The target is a ribosomal protein eL8/eL30/eS12/Gadd45 domain-containing protein: MITTKQRLLQLLGLAQRASKIVSGEPQVLTAIRTQSAKLVFVGSDSGQATAKKIRDKCHYYQIDITEALSKQELSMALGRKRTVIAVVDQGFAKKMAQLVNQMQTG

The starting binder is a nanobody (VHH) of 118 residues: ELQLVESGGGLVQAGGSLTVSCAASGFGFSFYNMHWSRQAPGKERELVATIFLTGRTRYADTVKGRFTISRDNAKNTLYLQMNSLKPEDTAMYYCARDDGGYSKIAYWGQGTQVTVSG

Folding the sequences together gives this model.
């Protein structure tokens, strides 16, 4: 049985292999500002300063953001240590956001 | 085909409340961010509220704390609950689907008029 979270992690891995993930705070901030970011993940256990900076930019530029996954879960899905990432493909982002919504409401 | 139909507008006294609705059809409603925008006579269209696929919401500063955007994916319906209405809120209110382009909104409905008197 694959949980919704497991499906989300698998989809993140697929998006990375398709080169649709931007990682690292400077690169994510650029993707937000230029509107190429379609969904941003910030680790739920990220430091307050980093999380606030990213949230504020997402709010300003009308970019969807979620803290549904921990840094460890993001890192497992992407195969490297990751604190913040941006999904830069509309199709992947729509599907991932649906899974995130299901986790929050279910 | 693709349709967005706003309803529920009307004349209301300042300080009053009103809910407008948007019925969506012809597309997978639950797979899109949705927006309410408004346009007052002689002014540019203003983004009022956004509800994202994750369920997060965003509001223009001019309506924050007074308006609430929500959606019912089972009914393919978008809502805007407007409280503490002011004459400045008088406008044609539009729902819109965001197709995820660079700040583009791919489709607008015909709008519903909200008029706040007093």
């Amino acid at each position: 049985m694959i949980t919704t979270k497991q499906r989300l992690l698998q989809l993140l891995g697929l998006a990375q292999r398709a080169s649709k993930i931007v990682s690292g705070e400077p690169q994510v901030l650029t993707a937000i500002r230029t509107q190429s970011a379609k969904l941003v993940f910030v680790g739920s256990d990220s430091g307050q300063a980093t999380a606030k900076k990213i949230r504020d930019k997402c709010h300003y530029y009308q970019i969807d953001i979620t803290e549904a996954l921990s840094k460890q879960e993001l890192s497992m899905a992407l195969g490297r240590k990751r604190t913040v990432i941006a999904v830069v493909d509309q199709g992947f982002a729509k599907k991932m956001a649906q899974l995130v919504n299901q986790m929050q409401t279910g | 085909e693709l349709q967005l139909v706003e309803s529920g507008g009307g004349l209301v006294q300042a300080g009053g409340s009103l809910t407008v609705s948007c019925a969506a059809s012809g597309f997978g409603f639950s797979f899109y961010n949705m927006h309410w925008s408004r346009q007052a006579p002689g002014k540019e269209r203003e983004l009022v509220a956004t509800i994202f696929l994750t369920g997060r919401t965003r509001y223009a500063d001019t309506v924050k704390g007074r308006f609430t955007i929500s959606r019912d994916n089972a009914k393919n319906t978008l809502y805007l609950q407007m409280n503490s209405l002011k004459p400045e809120d008088t406008a044609m209110y539009y729902c819109a689907r965001d197709d995820g382009g660079y700040s583009k909104i791919a489709y607008w409905g015909q709008g519903t008029q909200v008029t706040v008197s007093g």

The site centres on the target's loop from Gln62 to Ile65, together with helical residues that include His59, Lys94, Ala97 and Asn101. The nanobody meets it mainly through CDR2, the second of its three binding loops, using Thr50, Phe52, Leu53, Thr54, Arg56 and Arg58. Numbering runs sequentially along each chain and follows no antibody scheme.

Every structure and every change in binding described here is computed, not measured. Each variant carries one edit to the binder and is compared with the reference, meaning the best design so far.

Q: Is the arginine 58 to asparagine variant predicted to strengthen or weaken binding to the target?

A: It is predicted to strengthen it. In CDR2, Arg58 rests against the target's His59 and hydrogen bonds to its backbone. Asn58 also touches and hydrogen bonds to His59, using a shorter, neutral side chain. The contacts are so alike that the gain may come from shedding charge or flexibility. This variant becomes the reference.

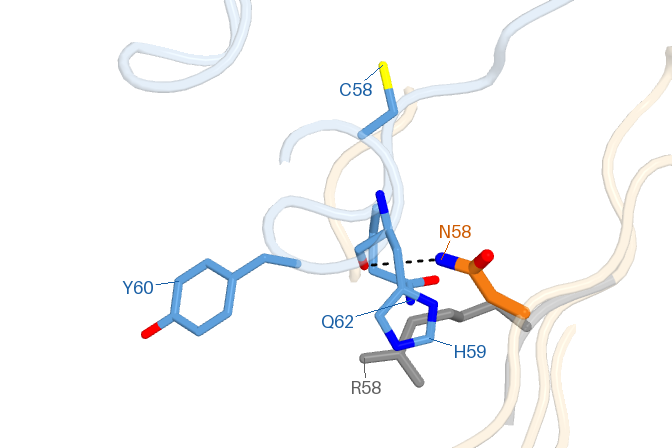
Arginine 58 to asparagine, with the old side chain in gray, the new one in orange and the target's Cys58, His59, Tyr60 and Gln62 in blue. Dashes in these pictures mark polar contacts in a single prediction; the text counts only contacts that most of the models share.

Q: Estimate whether phenylalanine 52 to glutamine improves, impairs or maintains binding.

A: It likely impairs binding severely. The ring of Phe52, in CDR2, lies across the target's Gln62, Ile63 and Asp64. With glutamine, no reliable binding arrangement emerges, so there are no new contacts to inspect. A flexible amide is presumably a poor substitute for a broad, flat ring.

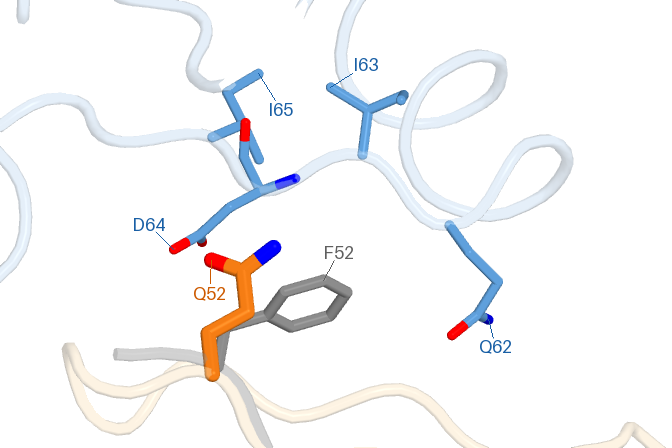
Phenylalanine 52 to glutamine, laid onto the reference's pose beside the target's Gln62, Ile63, Asp64 and Ile65.

Q: Explain what leucine 53 to threonine does to binding.

A: It greatly impairs predicted binding. Leu53, in CDR2, leans on the target's Lys94 and Ala97 while its backbone hydrogen bonds to Asn101. The threonine variant cannot be placed on the target with confidence. Shorter and more polar, threonine probably fails to cover the helix surface that leucine reaches.

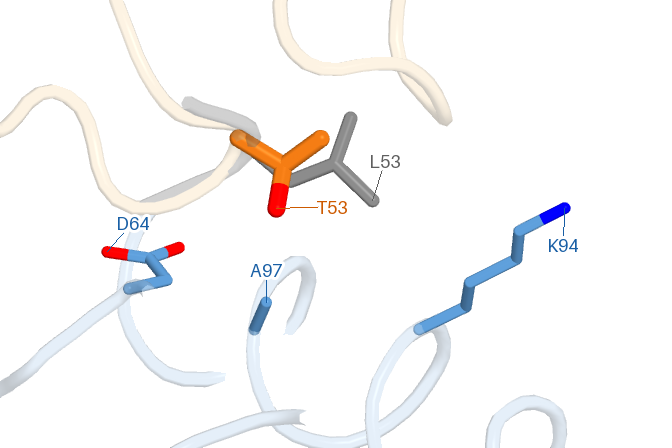
Leucine 53 to threonine, near the target's Asp64, Lys94 and Ala97.

Q: Give a verdict on threonine 50 to valine: tighter, looser or the same binding?

A: About the same, by prediction. Thr50, in CDR2, hydrogen bonds to the target's Gln62. Valine has a similar shape but no hydroxyl, and only grazes that residue. Meanwhile the binder's Asn58 picks up a hydrogen bond to Gln62, which may offset the loss. The reference keeps Thr50.

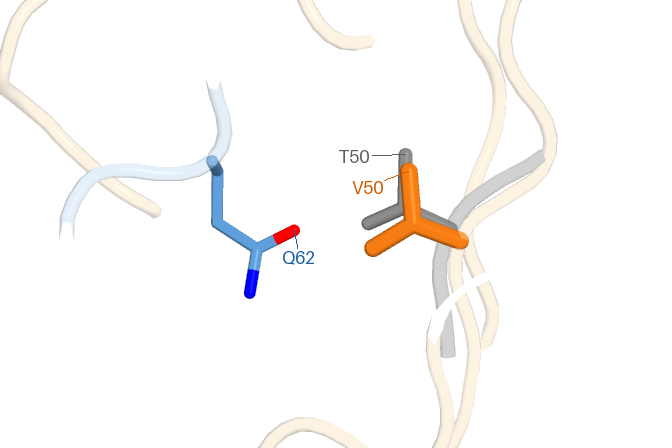
Threonine 50 to valine, beside the target's Gln62.

Q: How would binding to the target shift if the binder took on the edit leucine 53 to glutamate?

A: It would likely weaken a great deal. Leu53 offers a nonpolar surface to the target's Lys94 and Ala97, and with glutamate the complex has no dependable structure. An acid might seem a natural partner for lysine, but this position appears to need contact with the lysine's hydrocarbon stem more than with its charge.

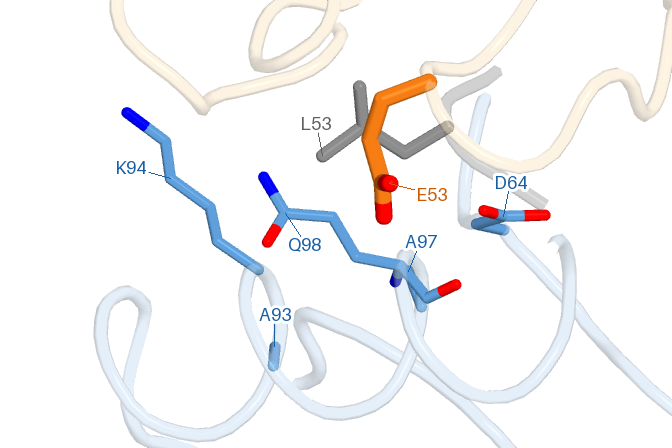
Leucine 53 to glutamate, overlaid on the reference's pose near the target's Lys94, Ala97 and Gln98.

Q: Tell me whether phenylalanine 31 to aspartate affects how the binder binds the target.

A: It seems to: predicted binding improves. Phe31, in CDR1, rests against the target's Gln98, whereas Asp31 hydrogen bonds to it. A carboxylate is a good acceptor for a glutamine amide, and the target's nearby Lys94 may also favor a negative charge. The gain comes even though the binder's Leu53 loses touch with the target's Ala97. The reference now carries both Asp31 and Asn58.

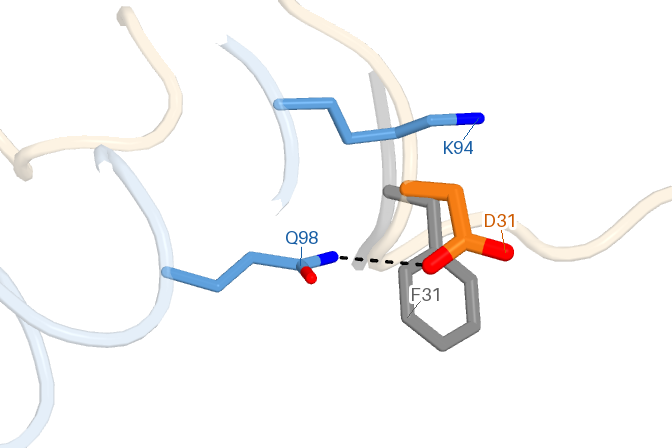
Phenylalanine 31 to aspartate, with the target's Lys94 and Gln98.

Q: Is the threonine 54 to leucine variant predicted to strengthen or weaken binding?

A: It is predicted to weaken it sharply. Thr54, in CDR2, hydrogen bonds to the target's Asp64 through both backbone and hydroxyl, and nestles against Asp64, Ala97 and Val100. Leucine keeps the backbone bond and extends the packing to the target's Leu39 and Thr66, but has no hydroxyl to offer.

Other binder residues shift too. Ser30 and Asp31 lose their hydrogen bonds to the target's Gln98. Asp31 instead forms a salt bridge with Lys94 and a backbone bond to Gln90, and Leu53 gains a backbone bond to Asp64. These additions apparently do not repay the losses.

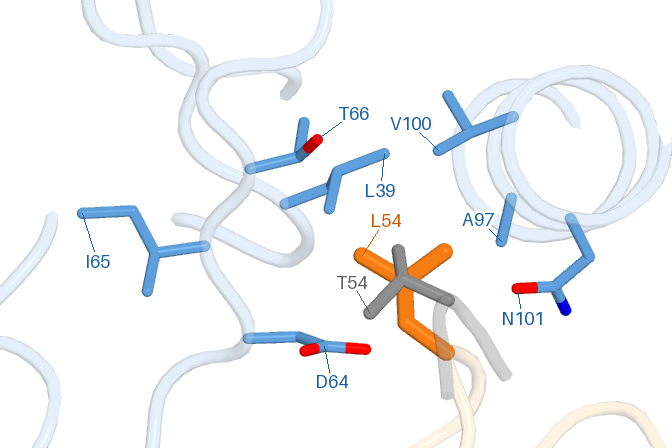
Threonine 54 to leucine, among the target's Leu39, Asp64, Thr66, Ala97 and Val100.

Q: Estimate whether aspartate 31 to arginine improves, impairs or maintains binding.

A: It likely impairs binding by a wide margin. Asp31 hydrogen bonds to the target's Gln98, while the arginine variant finds no convincing fit. A long, positive side chain may be too large here, and may also be repelled by the target's Lys94.

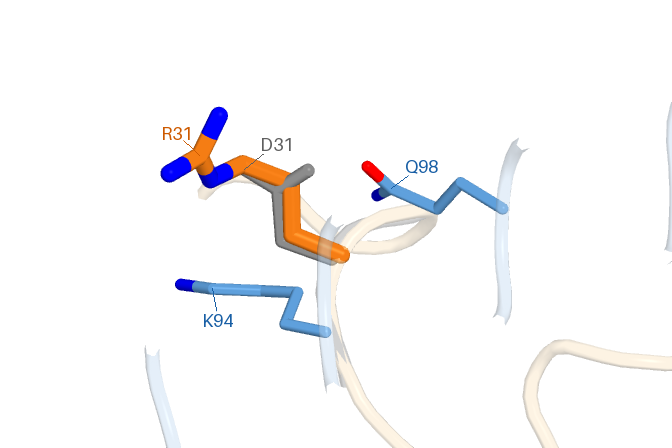
Aspartate 31 to arginine, laid onto the reference's pose next to the target's Lys94 and Gln98.

Q: Explain what phenylalanine 52 to histidine does to binding.

A: It strongly impairs modelled binding. Phe52 covers the target's loop from Gln62 to Asp64, and with histidine the binder's placement becomes uncertain. Histidine is aromatic too, but smaller and more polar, which suggests that a flat ring alone is not enough.

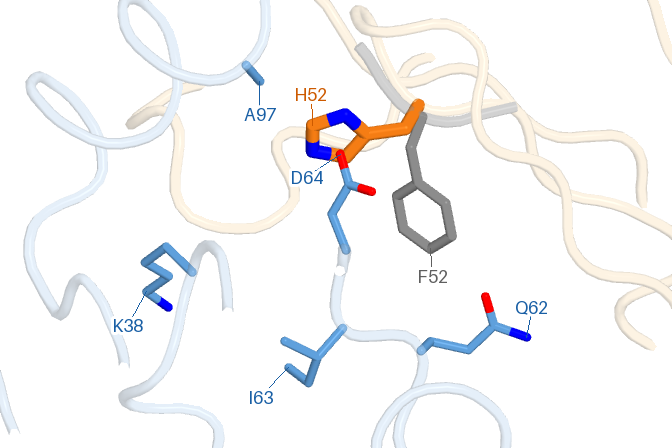
Phenylalanine 52 to histidine, superimposed on the reference's pose with the target's Lys38, Gln62, Ile63 and Asp64.

Q: Give a verdict on glycine 100 to leucine: tighter, looser or the same?

A: Much looser, as computed. The binder's Gly100, in CDR3, just brushes the target's Lys38 and Gln90, and the leucine variant yields no trustworthy complex. Such light contacts do not explain so large a loss. There may be no room for a side chain, or the loop may need a backbone shape that glycine adopts most easily.

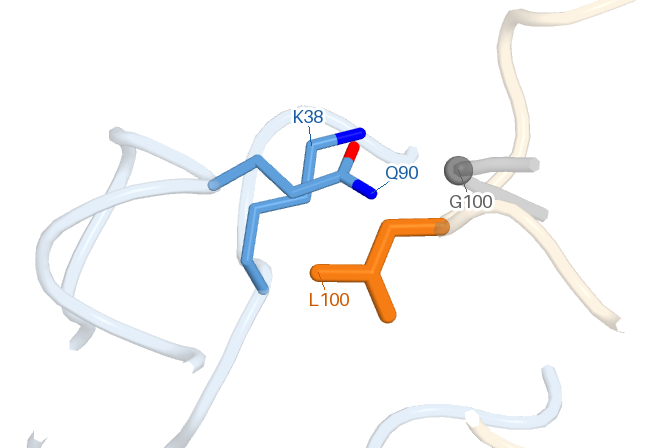
Glycine 100 to leucine, set onto the reference's pose near the target's Lys38 and Gln90.

Q: How would binding shift with the edit threonine 54 to serine?

A: It would likely weaken. Serine keeps both hydrogen bonds to the target's Asp64 and still touches Ala97 and Val100, but the packing against Asp64 is gone. Since serine is threonine without its methyl group, that small piece of bulk seems to contribute even when the hydroxyl remains.

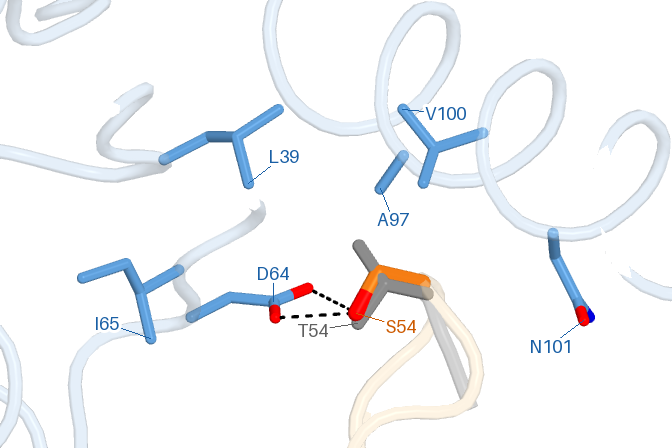
Threonine 54 to serine, with the target's Asp64, Ala97 and Val100.

Q: Tell me whether asparagine 58 to lysine affects binding.

A: It seems to: predicted binding weakens. In the current reference, Asn58 simply rests on the target's His59. Lysine keeps that contact and adds hydrogen bonds to the His59 backbone and to Gln62, so the contacts do not account for the decline. Both lysine and arginine trail asparagine, which suggests a cost for a long, positive side chain here.

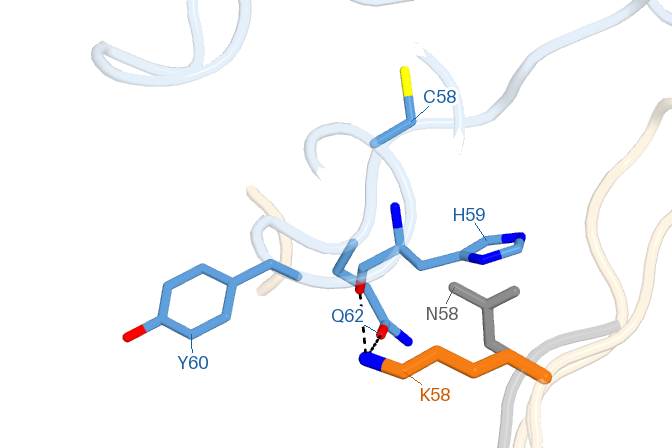
Asparagine 58 to lysine, beside the target's Cys58, His59, Tyr60 and Gln62.

Q: Is the leucine 53 to methionine variant predicted to strengthen or weaken binding?

A: It is predicted to weaken it greatly. Methionine retains leucine's contact with the target's Lys94 and the backbone bond to Asn101, and it also reaches Ala97. Those local contacts give no reason for the drop, although the binder's Ser30 does lose its backbone bond to the target's Gln98. Leucine's branched shape may seat the binder in a way that a flexible chain cannot.

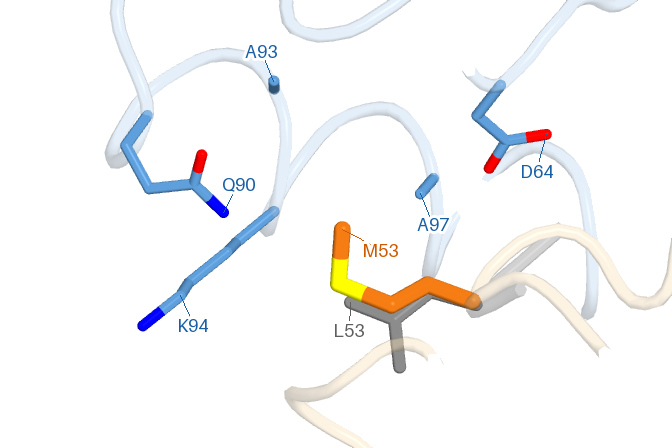
Leucine 53 to methionine, near the target's Ala93, Lys94 and Ala97.

Q: Estimate whether phenylalanine 52 to leucine improves, impairs or maintains binding.

A: It likely impairs binding heavily. Leucine is nonpolar, but lacks the flat face that Phe52 presents to the target's Gln62, Ile63 and Asp64, and the variant has no well-defined position on the target. Taken with glutamine and histidine, this points to a need for size, flatness and nonpolar character together.

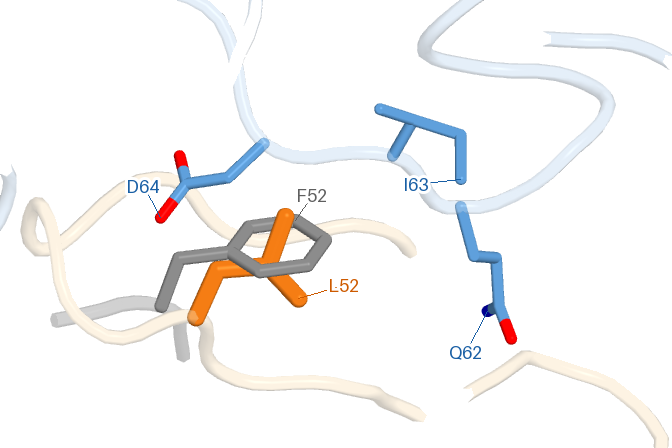
Phenylalanine 52 to leucine, alongside the target's Gln62, Ile63 and Asp64.

Q: Explain what asparagine 33 to phenylalanine does to binding.

A: It is expected to impair binding severely. Asn33, in CDR1, has no lasting contact with the target, and phenylalanine only skims Gln62. The binder's Leu53 gains a backbone bond to the target's Asp64, but Ser30 loses its bond to Gln98, and the binder's Arg56 comes close to the target's Arg55, another positive charge. The ring may disturb its neighbours while adding little itself.

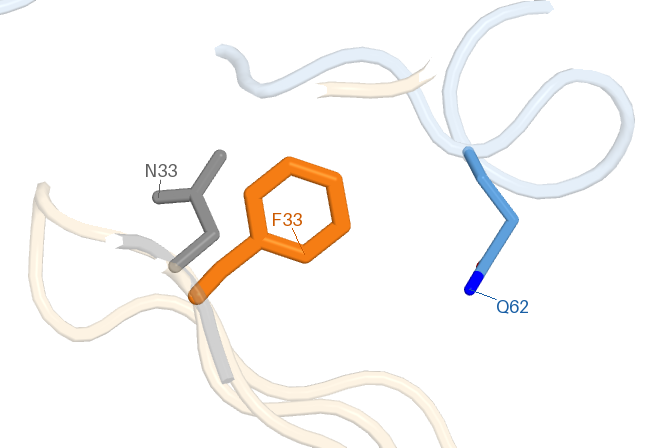
Asparagine 33 to phenylalanine, with the target's Gln62.

Q: Give a verdict on aspartate 31 to isoleucine: tighter, looser or the same?

A: Far looser, in the prediction. Isoleucine's side chain cannot make the hydrogen bond that Asp31 forms with the target's Gln98, and no reliable bound structure results. Phenylalanine, arginine and isoleucine all fall behind aspartate, consistent with a preference for a small, negative hydrogen bond acceptor.

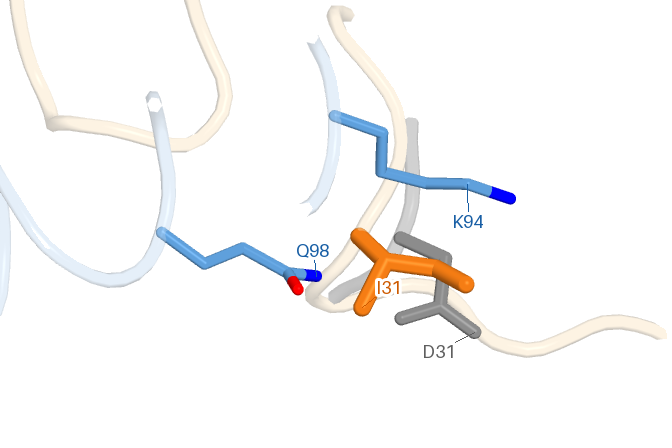
Aspartate 31 to isoleucine, overlaid on the reference's pose by the target's Lys94 and Gln98.

Q: How would binding shift if the binder took on the edit threonine 54 to valine?

A: It would probably become much weaker. Valine preserves the packing against the target's Asp64, Ala97 and Val100 and the backbone bond to Asp64. It adds a backbone bond to Asn101, and the binder's Leu53 regains contact with Ala97. However, the side-chain bond to Asp64 disappears, as does the bond from the binder's Ser30 to the target's Gln98. Because valine nearly matches threonine in shape, the missing hydroxyl is the likeliest cause.

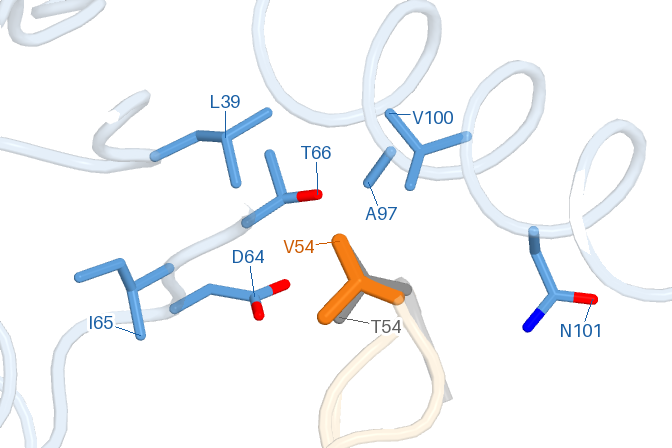
Threonine 54 to valine, among the target's Asp64, Ala97, Val100 and Asn101.

Q: Tell me whether threonine 50 to tyrosine affects how the binder binds.

A: It seems to: computed binding falls steeply. Thr50 hydrogen bonds to the target's Gln62, and although tyrosine also has a hydroxyl, the variant settles into no clear arrangement. Since valine is tolerated here, the trouble is probably the bulk of the ring.

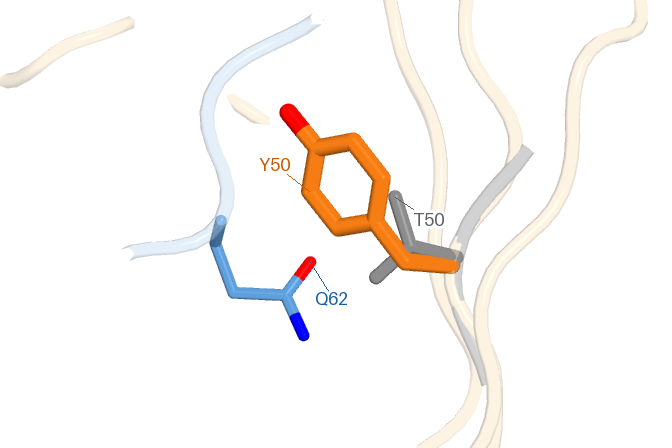
Threonine 50 to tyrosine, laid onto the reference's pose beside the target's Gln62.

Q: Is the threonine 54 to asparagine variant predicted to strengthen or weaken binding?

A: It is predicted to weaken it a great deal. Thr54 bonds to the target's Asp64 while fitting against Ala97 and Val100, whereas the asparagine complex is too uncertain to interpret. Asparagine can donate hydrogen bonds, but its larger, planar amide probably cannot reproduce that geometry.

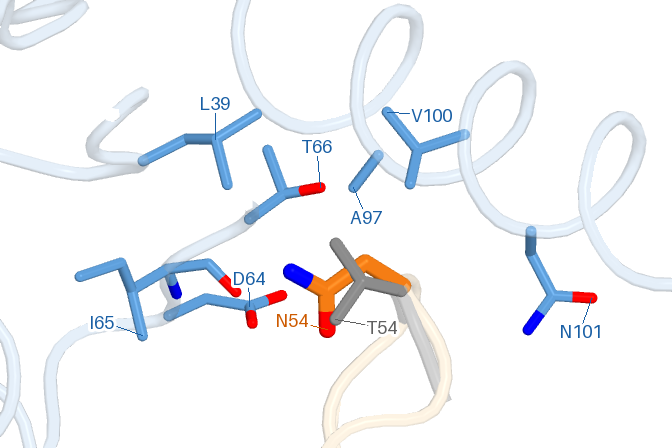
Threonine 54 to asparagine, superimposed on the reference's pose with the target's Asp64, Ala97, Val100 and Asn101.

The best design overall carries two edits, arginine 58 to asparagine and phenylalanine 31 to aspartate. It is predicted to bind far better than the starting binder, with moderate confidence in the modelled interface.

Its sequence is: ELQLVESGGGLVQAGGSLTVSCAASGFGFSDYNMHWSRQAPGKERELVATIFLTGRTNYADTVKGRFTISRDNAKNTLYLQMNSLKPEDTAMYYCARDDGGYSKIAYWGQGTQVTVSG

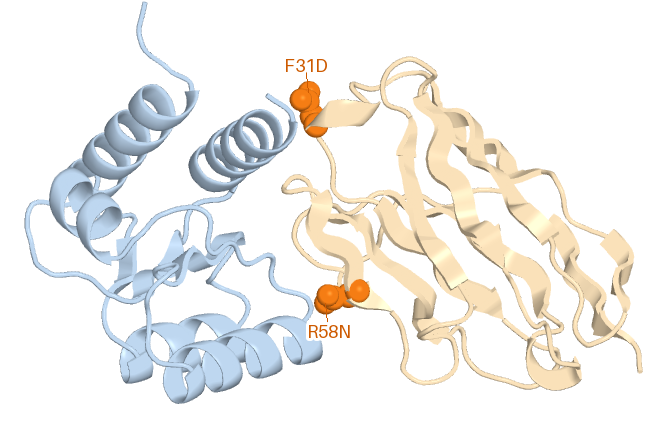
The whole final complex, with the target in pale blue, the binder in pale orange and the binder's edited side chains, Asp31 and Asn58, as orange spheres.

For this target, the predictions favor an interface carried by binder positions 52 to 54. They call for phenylalanine's broad, nonpolar ring at 52, over the target's Gln62 to Asp64, and leucine's branched chain at 53, against Lys94 with a backbone bond to Asn101. At 54 they favor threonine, which combines a hydroxyl for the target's Asp64 with a compact fit against Ala97 and Val100. Losing its methyl costs less than losing its hydroxyl.

Around that core, the predictions prefer modest side chains in the binder: aspartate at 31, joining the Ser30 backbone in bonding to the target's Gln98; neutral asparagine at 58, against His59; and threonine or valine at 50, beside Gln62. The binder's framework Leu47 and CDR2 Arg56 also touch the target's Gln62 and Ile65 respectively, though no variant tests them.

The predictions argue against added bulk at binder positions 33, 50 and 100, long positive side chains at 31 and 58, and nonpolar ones at 31. At positions 52 to 54 they disfavor every substitute tried, including close chemical relatives and those that add contacts.